Shaping a nanobody against a YlxR domain protein

The surface this nanobody covers is a patchwork of helix, strand and loop on a YlxR domain-containing protein from Chloroflexota. Acidic side chains and lysines lie among small hydrophobic patches, with the end of the target chain close by.

Target sequence: MKARRSSKQDKIKHVARRTCIACRKIQDKQAMIRIVNTPDGRIEADPGGKKSGRGAYLCKDVGCWEEGLKGNRLEHSLKTGINRESKNNLFNWIKEYLGEI

Starting nanobody: EVQLLESGGGLVQAGDSLRLSCAASGRTFSTLMMGWFRQAPGKEREFVAAIGSGGSLIYYADSVKGRFTISRDNAKNTVYLQMNSLKPEDTAIYYCAAKELGYYGPVSRPEAYDYWGQGTQVTVSS

Here is the predicted structure of the unmutated complex.
Amino acid sequence: MKARRSSKQDKIKHVARRTCIACRKIQDKQAMIRIVNTPDGRIEADPGGKKSGRGAYLCKDVGCWEEGLKGNRLEHSLKTGINRESKNNLFNWIKEYLGEI
Amino acid sequence: EVQLLESGGGLVQAGDSLRLSCAASGRTFSTLMMGWFRQAPGKEREFVAAIGSGGSLIYYADSVKGRFTISRDNAKNTVYLQMNSLKPEDTAIYYCAAKELGYYGPVSRPEAYDYWGQGTQVTVSS
Repeated sequence: MKARRSSKQDKIKHVARRTCIACRKIQDKQAMIRIVNTPDGRIEADPGGKKSGRGAYLCKDVGCWEEGLKGNRLEHSLKTGINRESKNNLFNWIKEYLGEI
Repeated sequence: EVQLLESGGGLVQAGDSLRLSCAASGRTFSTLMMGWFRQAPGKEREFVAAIGSGGSLIYYADSVKGRFTISRDNAKNTVYLQMNSLKPEDTAIYYCAAKELGYYGPVSRPEAYDYWGQGTQVTVSS
């Protein structure tokens, strides 16, 4: 005995949501890219969400990355210093990841 | 909350140059991504160019790469479109658009943009 409404409601389960450190909107995790401070101290993009370490989120919106990599927002969220090279690598990564506009 | 006003359109000959301006009023221009779209008679609105809030993120439609240059002056709350080597197929109403942060999707899509100007006509005669 399967009610179609029950089955349909289960298929439309709420996706986990996260707060973007730039725009502060709470959106579905699929609209986000995780940035992680790994146990080895590397700062990396984690599009799969599976890397170990403290994470922070930015929208799949190039504007959020431009804003989020300014100042100390990411450093505060990851509780670590982040050098200019790492920020440049992250910014280039998101541009390539989003690719076309 | 943001109002956009385009200017600089007109009638020119193929090969000419033209510079469009878009003055923004309201808050937070410095955090907006700005874009230019155009719509030719009988066609859908199409993406032309976009520029990020910091001025270093720049995107162009393939049809205008190398000929058009988007720029912005955050002190003047203005975005520009320098159009060189104009062709008759560039004839269209050109719209300025502004996008707030936090949109999931391509920035070439009109749906990404929250505010729109009324447009300025550019006509390129052969």

All structures and binding effects here are model predictions, and experiments might show something different. Residues are numbered sequentially along each chain, not by an antibody scheme. Each variant is built on, and compared with, the best design so far, called the working design.

The first variant pairs L57D in CDR2 with Y104R in CDR3 and comes out far behind in the prediction. Binder Leu57 rests against target Val62, while Tyr104 has no steady partner. After the replacements, the nanobody cannot be placed reliably. Putting a carboxylate against valine is a plausible cost, though Arg104 may contribute.

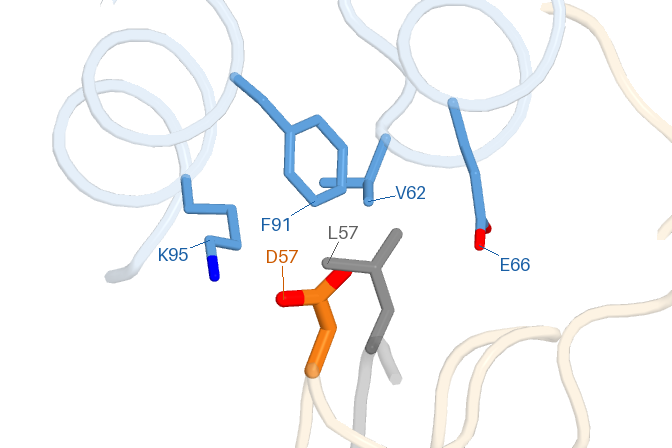
L57D near target Val62 and Phe91, with the old side chain gray, the new one orange and target residues blue. Throughout, dashed lines are the polar contacts of just the one model drawn; the text goes by what most predictions agree on, which may be fewer bonds.

S108W, in CDR3, gives a large predicted loss. The serine makes no consistent target contact, yet with tryptophan there is no dependable pose. Lost contacts cannot explain this, but the indole may need more room than is available.

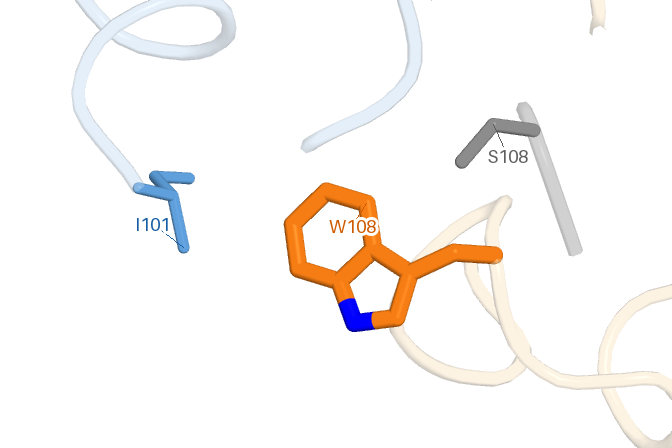
S108W beside target Ile101.

Combining L101I and Y104E in CDR3 puts the design far behind in the prediction. Binder Leu101 lies against target Cys23, Gly63 and Cys64 and makes a backbone hydrogen bond to Lys25. The variant has no clear placement, and either isoleucine's branching near the backbone or the added negative charge could be responsible.

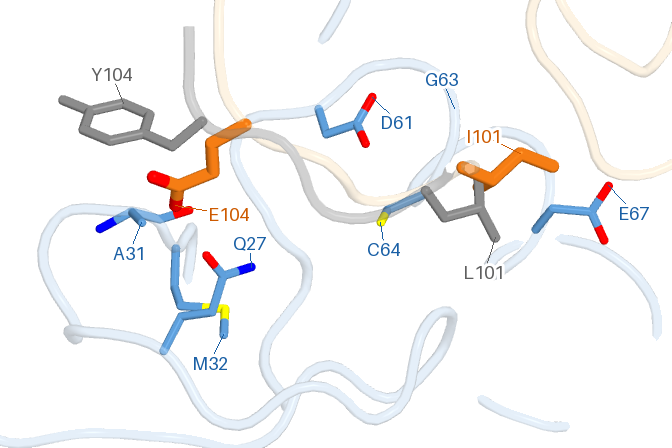
L101I and Y104E laid onto the earlier pose, near target Ala31, Asp61, Gly63 and Cys64.

P106Y brings a large predicted loss. This CDR3 proline has no steady contact, but with tyrosine the pose becomes uncertain. Proline restricts the backbone, so it may be holding the loop in shape.

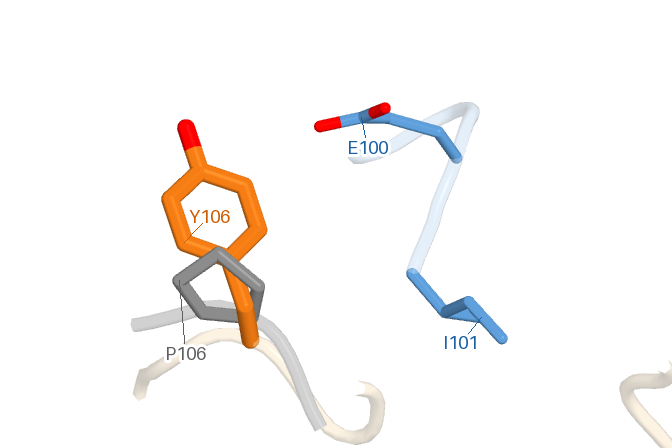
P106Y laid onto the earlier pose, beside target Glu100 and Ile101.

G54V in CDR2 with S108G in CDR3 comes out about level in the prediction. Binder Val54 keeps the backbone hydrogen bond to target Glu66 and adds packing against Glu66, Glu67 and Lys70. Binder Gly55 and Ser56 also gain hydrogen bonds to Glu66, while Gly108 grazes target Glu100. The extra contacts bring no clear benefit, and neither replacement is kept.

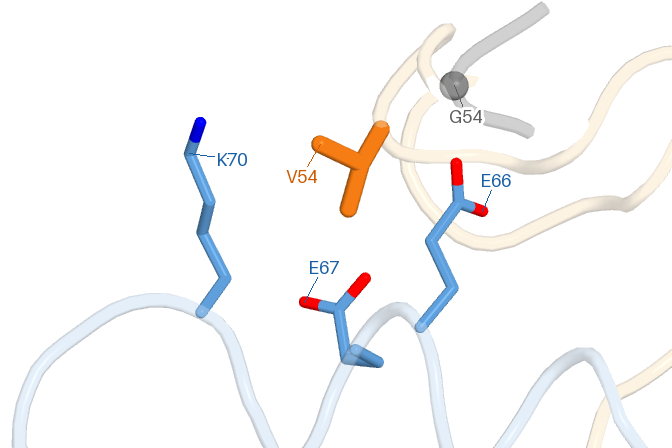
G54V with target Glu66, Glu67 and Lys70.

T31K in CDR1 and G102S in CDR3 leave the design far behind in the prediction. Binder Thr31 only brushes target Glu67, while Gly102 sits close to target Cys23, Lys25, Gln27, Cys59, Asp61 and Cys64. No trustworthy pose emerges for the variant. Even serine may be too large for so enclosed a spot, although the lysine could also be to blame.

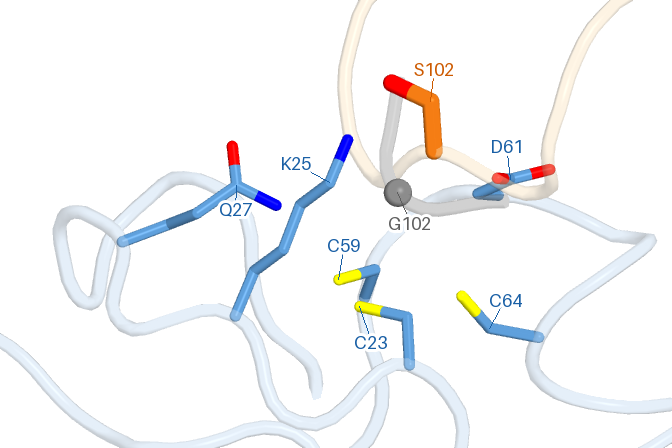
G102S laid onto the earlier pose, among target Cys23, Gln27, Cys59 and Asp61.

With L57R and Y59F, both in CDR2, the predicted loss is large. Binder Leu57 and Tyr59 sit against target Val62 and Ile101 respectively, and the variant finds no convincing pose. Arginine brings charge to a nonpolar contact and phenylalanine removes a hydroxyl, but their effects cannot be separated.

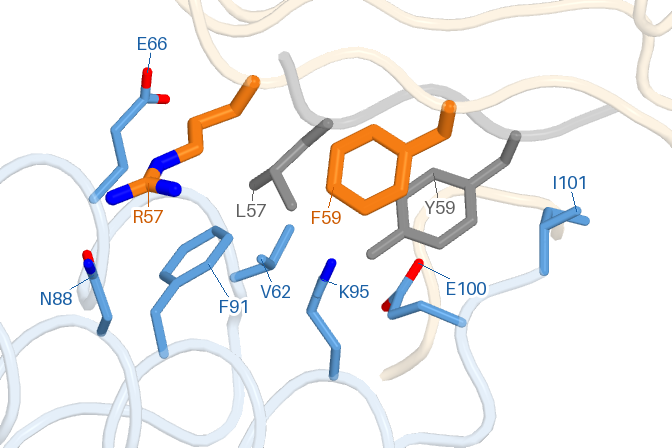
L57R and Y59F near target Val62, Phe91 and Ile101.

Pairing Y59F with another CDR2 replacement, G52R, also comes out far behind in the prediction. Binder Gly52 has no regular partner, but a long arginine could crowd the loop. The resulting pose is too uncertain to tell, and Y59F, shared with the previous variant, remains a suspect.

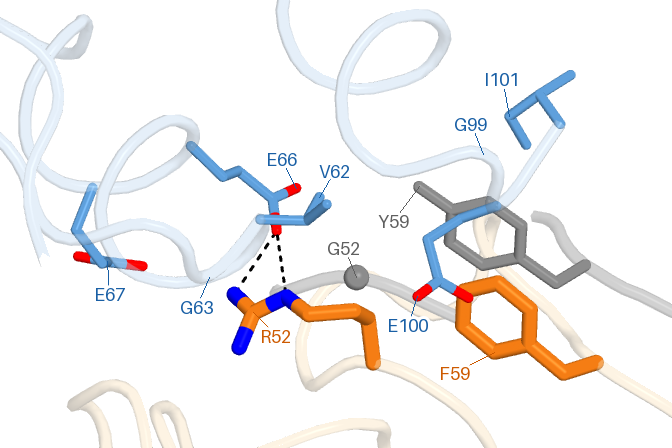
G52R and Y59F near target Val62, Glu66 and Ile101.

L101R alone leaves the prediction essentially unchanged. The pose shifts, and this CDR3 residue trades its contacts with target Cys23, Lys25 and Cys64 for salt bridges to Asp61 and Glu67, still touching Gly63. Binder Met33 meets target Val62, and binder Gly55 and Ser56 make backbone hydrogen bonds to target Glu66. The exchange seems to balance out, so the starting nanobody remains the working design.

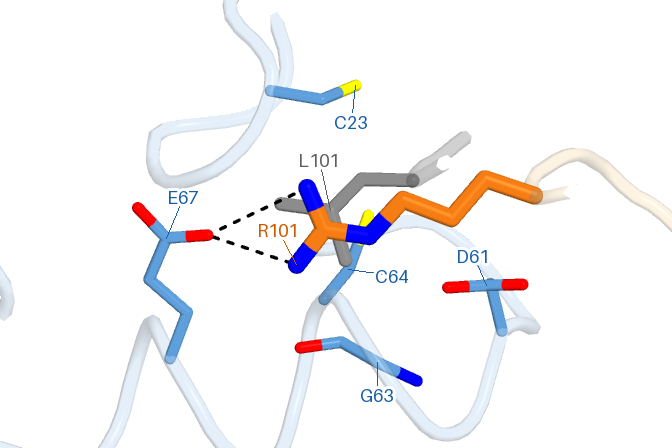
L101R among target Asp61, Gly63 and Glu67.

Y59I in CDR2 and Y104P in CDR3 together bring a predicted gain. In a shifted pose, binder Ile59 lies against target Lys95 and Glu100 instead of Ile101, and Pro104 meets target Ala31 and Lys60 where tyrosine had no steady contact. Binder Gly55 and Ser56 gain hydrogen bonds to target Glu66, while Leu101 loses target Lys25 and Cys64. Compact nonpolar side chains may suit alanine and the carbon stems of charged residues. Both replacements enter the working design, with their effects unseparated.

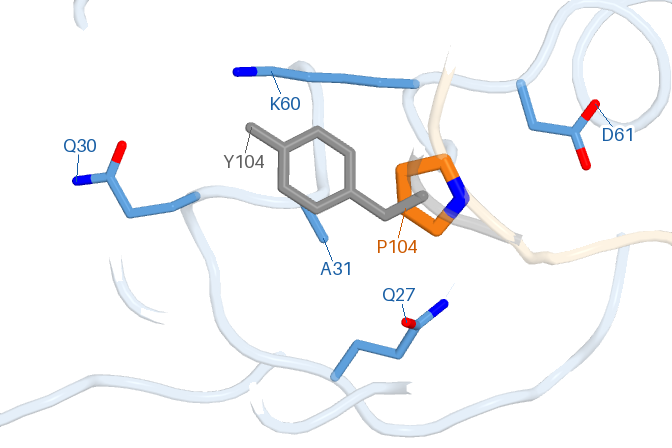
Y104P near target Ala31 and Lys60.

The CDR3 pair L101Y and Y103I comes out ahead in the prediction. Binder Tyr101 covers target Gly63 and Cys64, where leucine reached only Gly63, and binder Glu100 gains a salt bridge to target Lys25. Ile103 gives up tyrosine's packing against target Lys2 and Lys25 and its backbone hydrogen bond to Asp61, only brushing Lys60 and Asp61. Binder residues 53 to 55 also lose backbone hydrogen bonds to target Glu66. A flat ring over glycine and the new charge pair may outweigh these losses. Both replacements are kept.

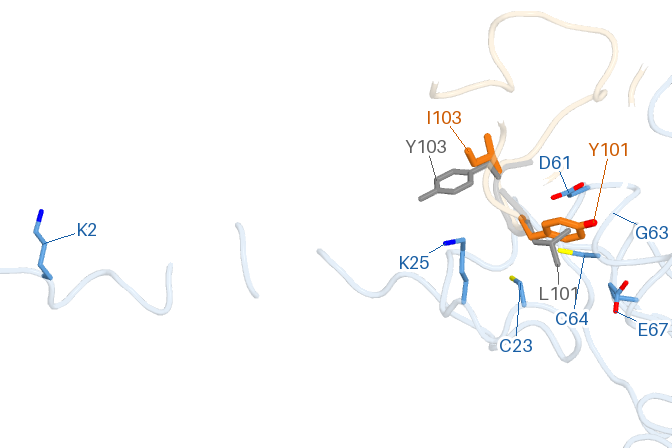
L101Y and Y103I with target Lys25, Asp61, Gly63 and Cys64.

S56Y with I59T produces a large predicted loss. These CDR2 positions make only light contact in the working design, Ser56 with target Glu66 and Lys70, and Ile59 with target Val62 and Glu100. The variant has no reliable pose, perhaps because tyrosine is too bulky or threonine too polar.

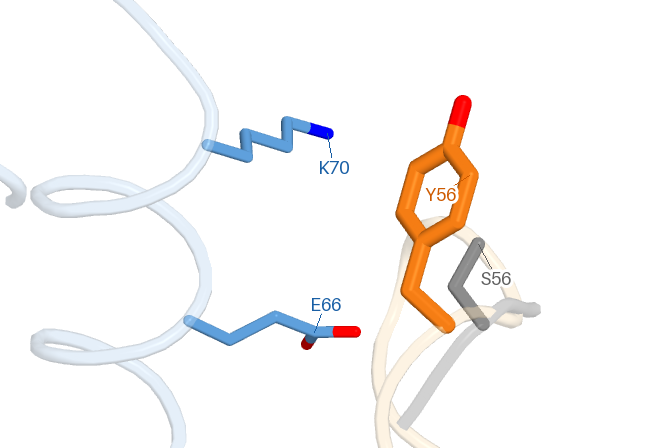
S56Y beside target Glu66 and Lys70.

The single CDR3 replacement I103K yields a predicted gain. Like isoleucine, lysine only skims target Lys60 and Asp61, so its own contacts do not explain the result. Elsewhere, binder Ile59 settles against target Glu100, and Tyr101 gains a backbone hydrogen bond to target Lys25. Lysine may be more comfortable in an exposed spot, and it joins the working design.

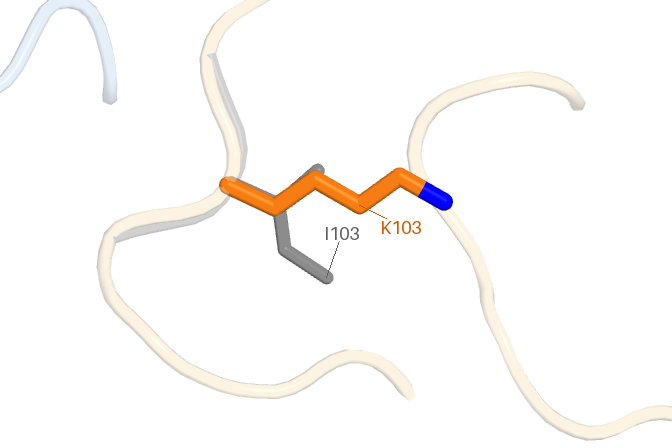
I103K, with no target residue close enough to be drawn.

Y101I and G105W, both in CDR3, come out far behind in the prediction. Binder Ile101 retains tyrosine's contacts and adds target Cys23 and Glu67, but Trp105 loses glycine's backbone-to-backbone hydrogen bond with target Lys60. The salt bridge from binder Glu100 to target Lys25 also disappears. These polar links may matter more than the additions, which include binder Lys103 bonding to target Asp61 and Pro104 meeting target Lys60.

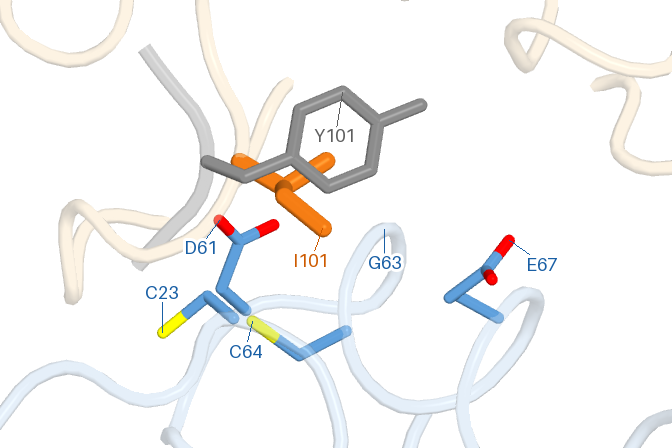
Y101I with target Cys23, Gly63, Cys64 and Glu67.

For G102L alone, the predicted loss is large. This CDR3 glycine makes backbone hydrogen bonds to target Gln27 and Asp61, and with leucine the nanobody has no settled position. A side chain here probably keeps the backbone from approaching its partners, which would also fit the earlier serine variant.

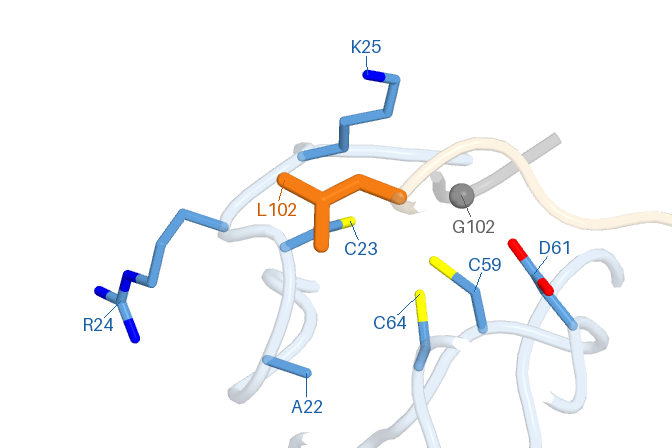
G102L laid onto the earlier pose, near target Cys23, Cys59, Asp61 and Cys64.

K103E with G105P, in CDR3, falls far behind in the prediction. Binder Lys103 lies lightly against target Lys60 and Asp61, and Gly105 bonds to the Lys60 backbone, but the variant cannot be placed with confidence. Glutamate might repel the aspartate, while proline lacks a backbone NH and could distort the loop.

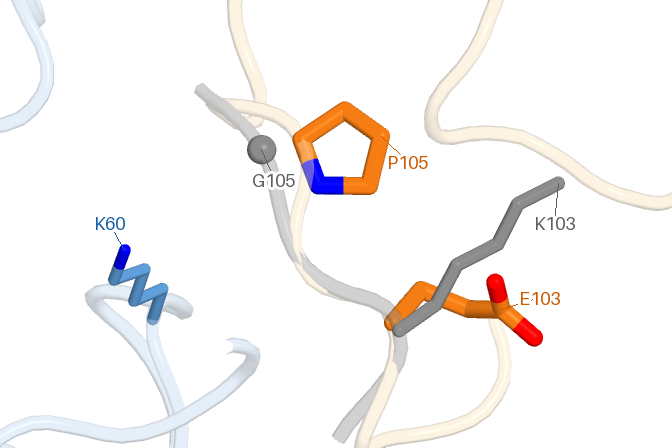
G105P and K103E laid onto the earlier pose, beside target Lys60.

On its own, G105V causes a large predicted loss. As with tryptophan, the backbone bond to target Lys60 dwindles to a glancing contact, and binder Glu100 loses target Lys25. A new backbone hydrogen bond from binder Lys103 to target Asp61 does not compensate. The loop seems to need a shape that glycine adopts most easily.

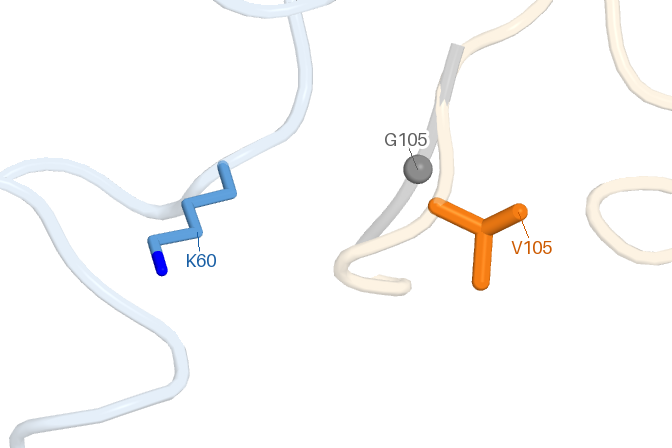
G105V beside target Lys60.

The CDR3 replacements Y101R and G102R come out far behind in the prediction. Binder Tyr101 covers target Gly63 and Cys64 and Gly102 bonds to target Gln27 and Asp61, whereas the variant has no credible pose. Arginine at 101 is tolerated in the starting design, so crowding at 102 is the likelier cause, though this pair does not isolate it.

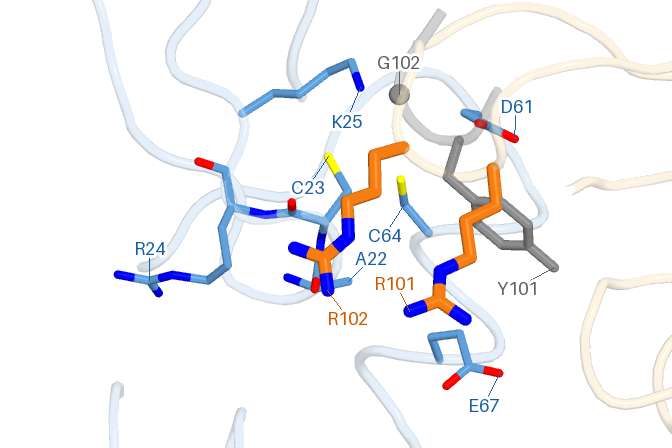
Y101R and G102R laid onto the earlier pose, near target Cys23, Asp61 and Glu67.

The best design overall carries Y59I, L101Y, Y103K and Y104P. It comes out far ahead of the starting nanobody in the prediction, with a confidently modelled interface.

Final nanobody: EVQLLESGGGLVQAGDSLRLSCAASGRTFSTLMMGWFRQAPGKEREFVAAIGSGGSLIIYADSVKGRFTISRDNAKNTVYLQMNSLKPEDTAIYYCAAKEYGKPGPVSRPEAYDYWGQGTQVTVSS

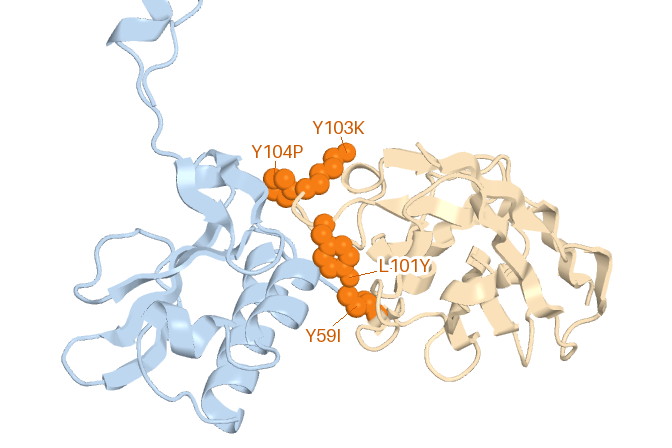
The whole final complex, with the target pale blue, the binder pale orange and the side chains that differ from the start as orange spheres.

Against this target, the predictions favor a CDR3 whose backbone lies close to the surface. Binder Gly102 bonds to target Gln27 and Asp61, and Gly105 to target Lys60. Around them, the favored design has an acid at 100 for target Lys25, an aromatic ring at 101 over target Gly63 and Cys64, lysine rather than isoleucine at 103, and a compact proline at 104 against target Ala31. Binder Lys99 pairs with target Asp61, while binder Pro106, Val107, Ser108 and framework Phe47 hold the end of the target chain.

In CDR2, the predictions favor a small polar Ser56 for target Glu66 and Lys70, a nonpolar Leu57 against target Val62 and Phe91, and an aliphatic Ile59 against target Glu100, though that evidence comes from paired replacements. They suggest avoiding charge at binder position 57, and argue more directly against large aromatics at 106 or 108 and against replacing either glycine at 102 or 105.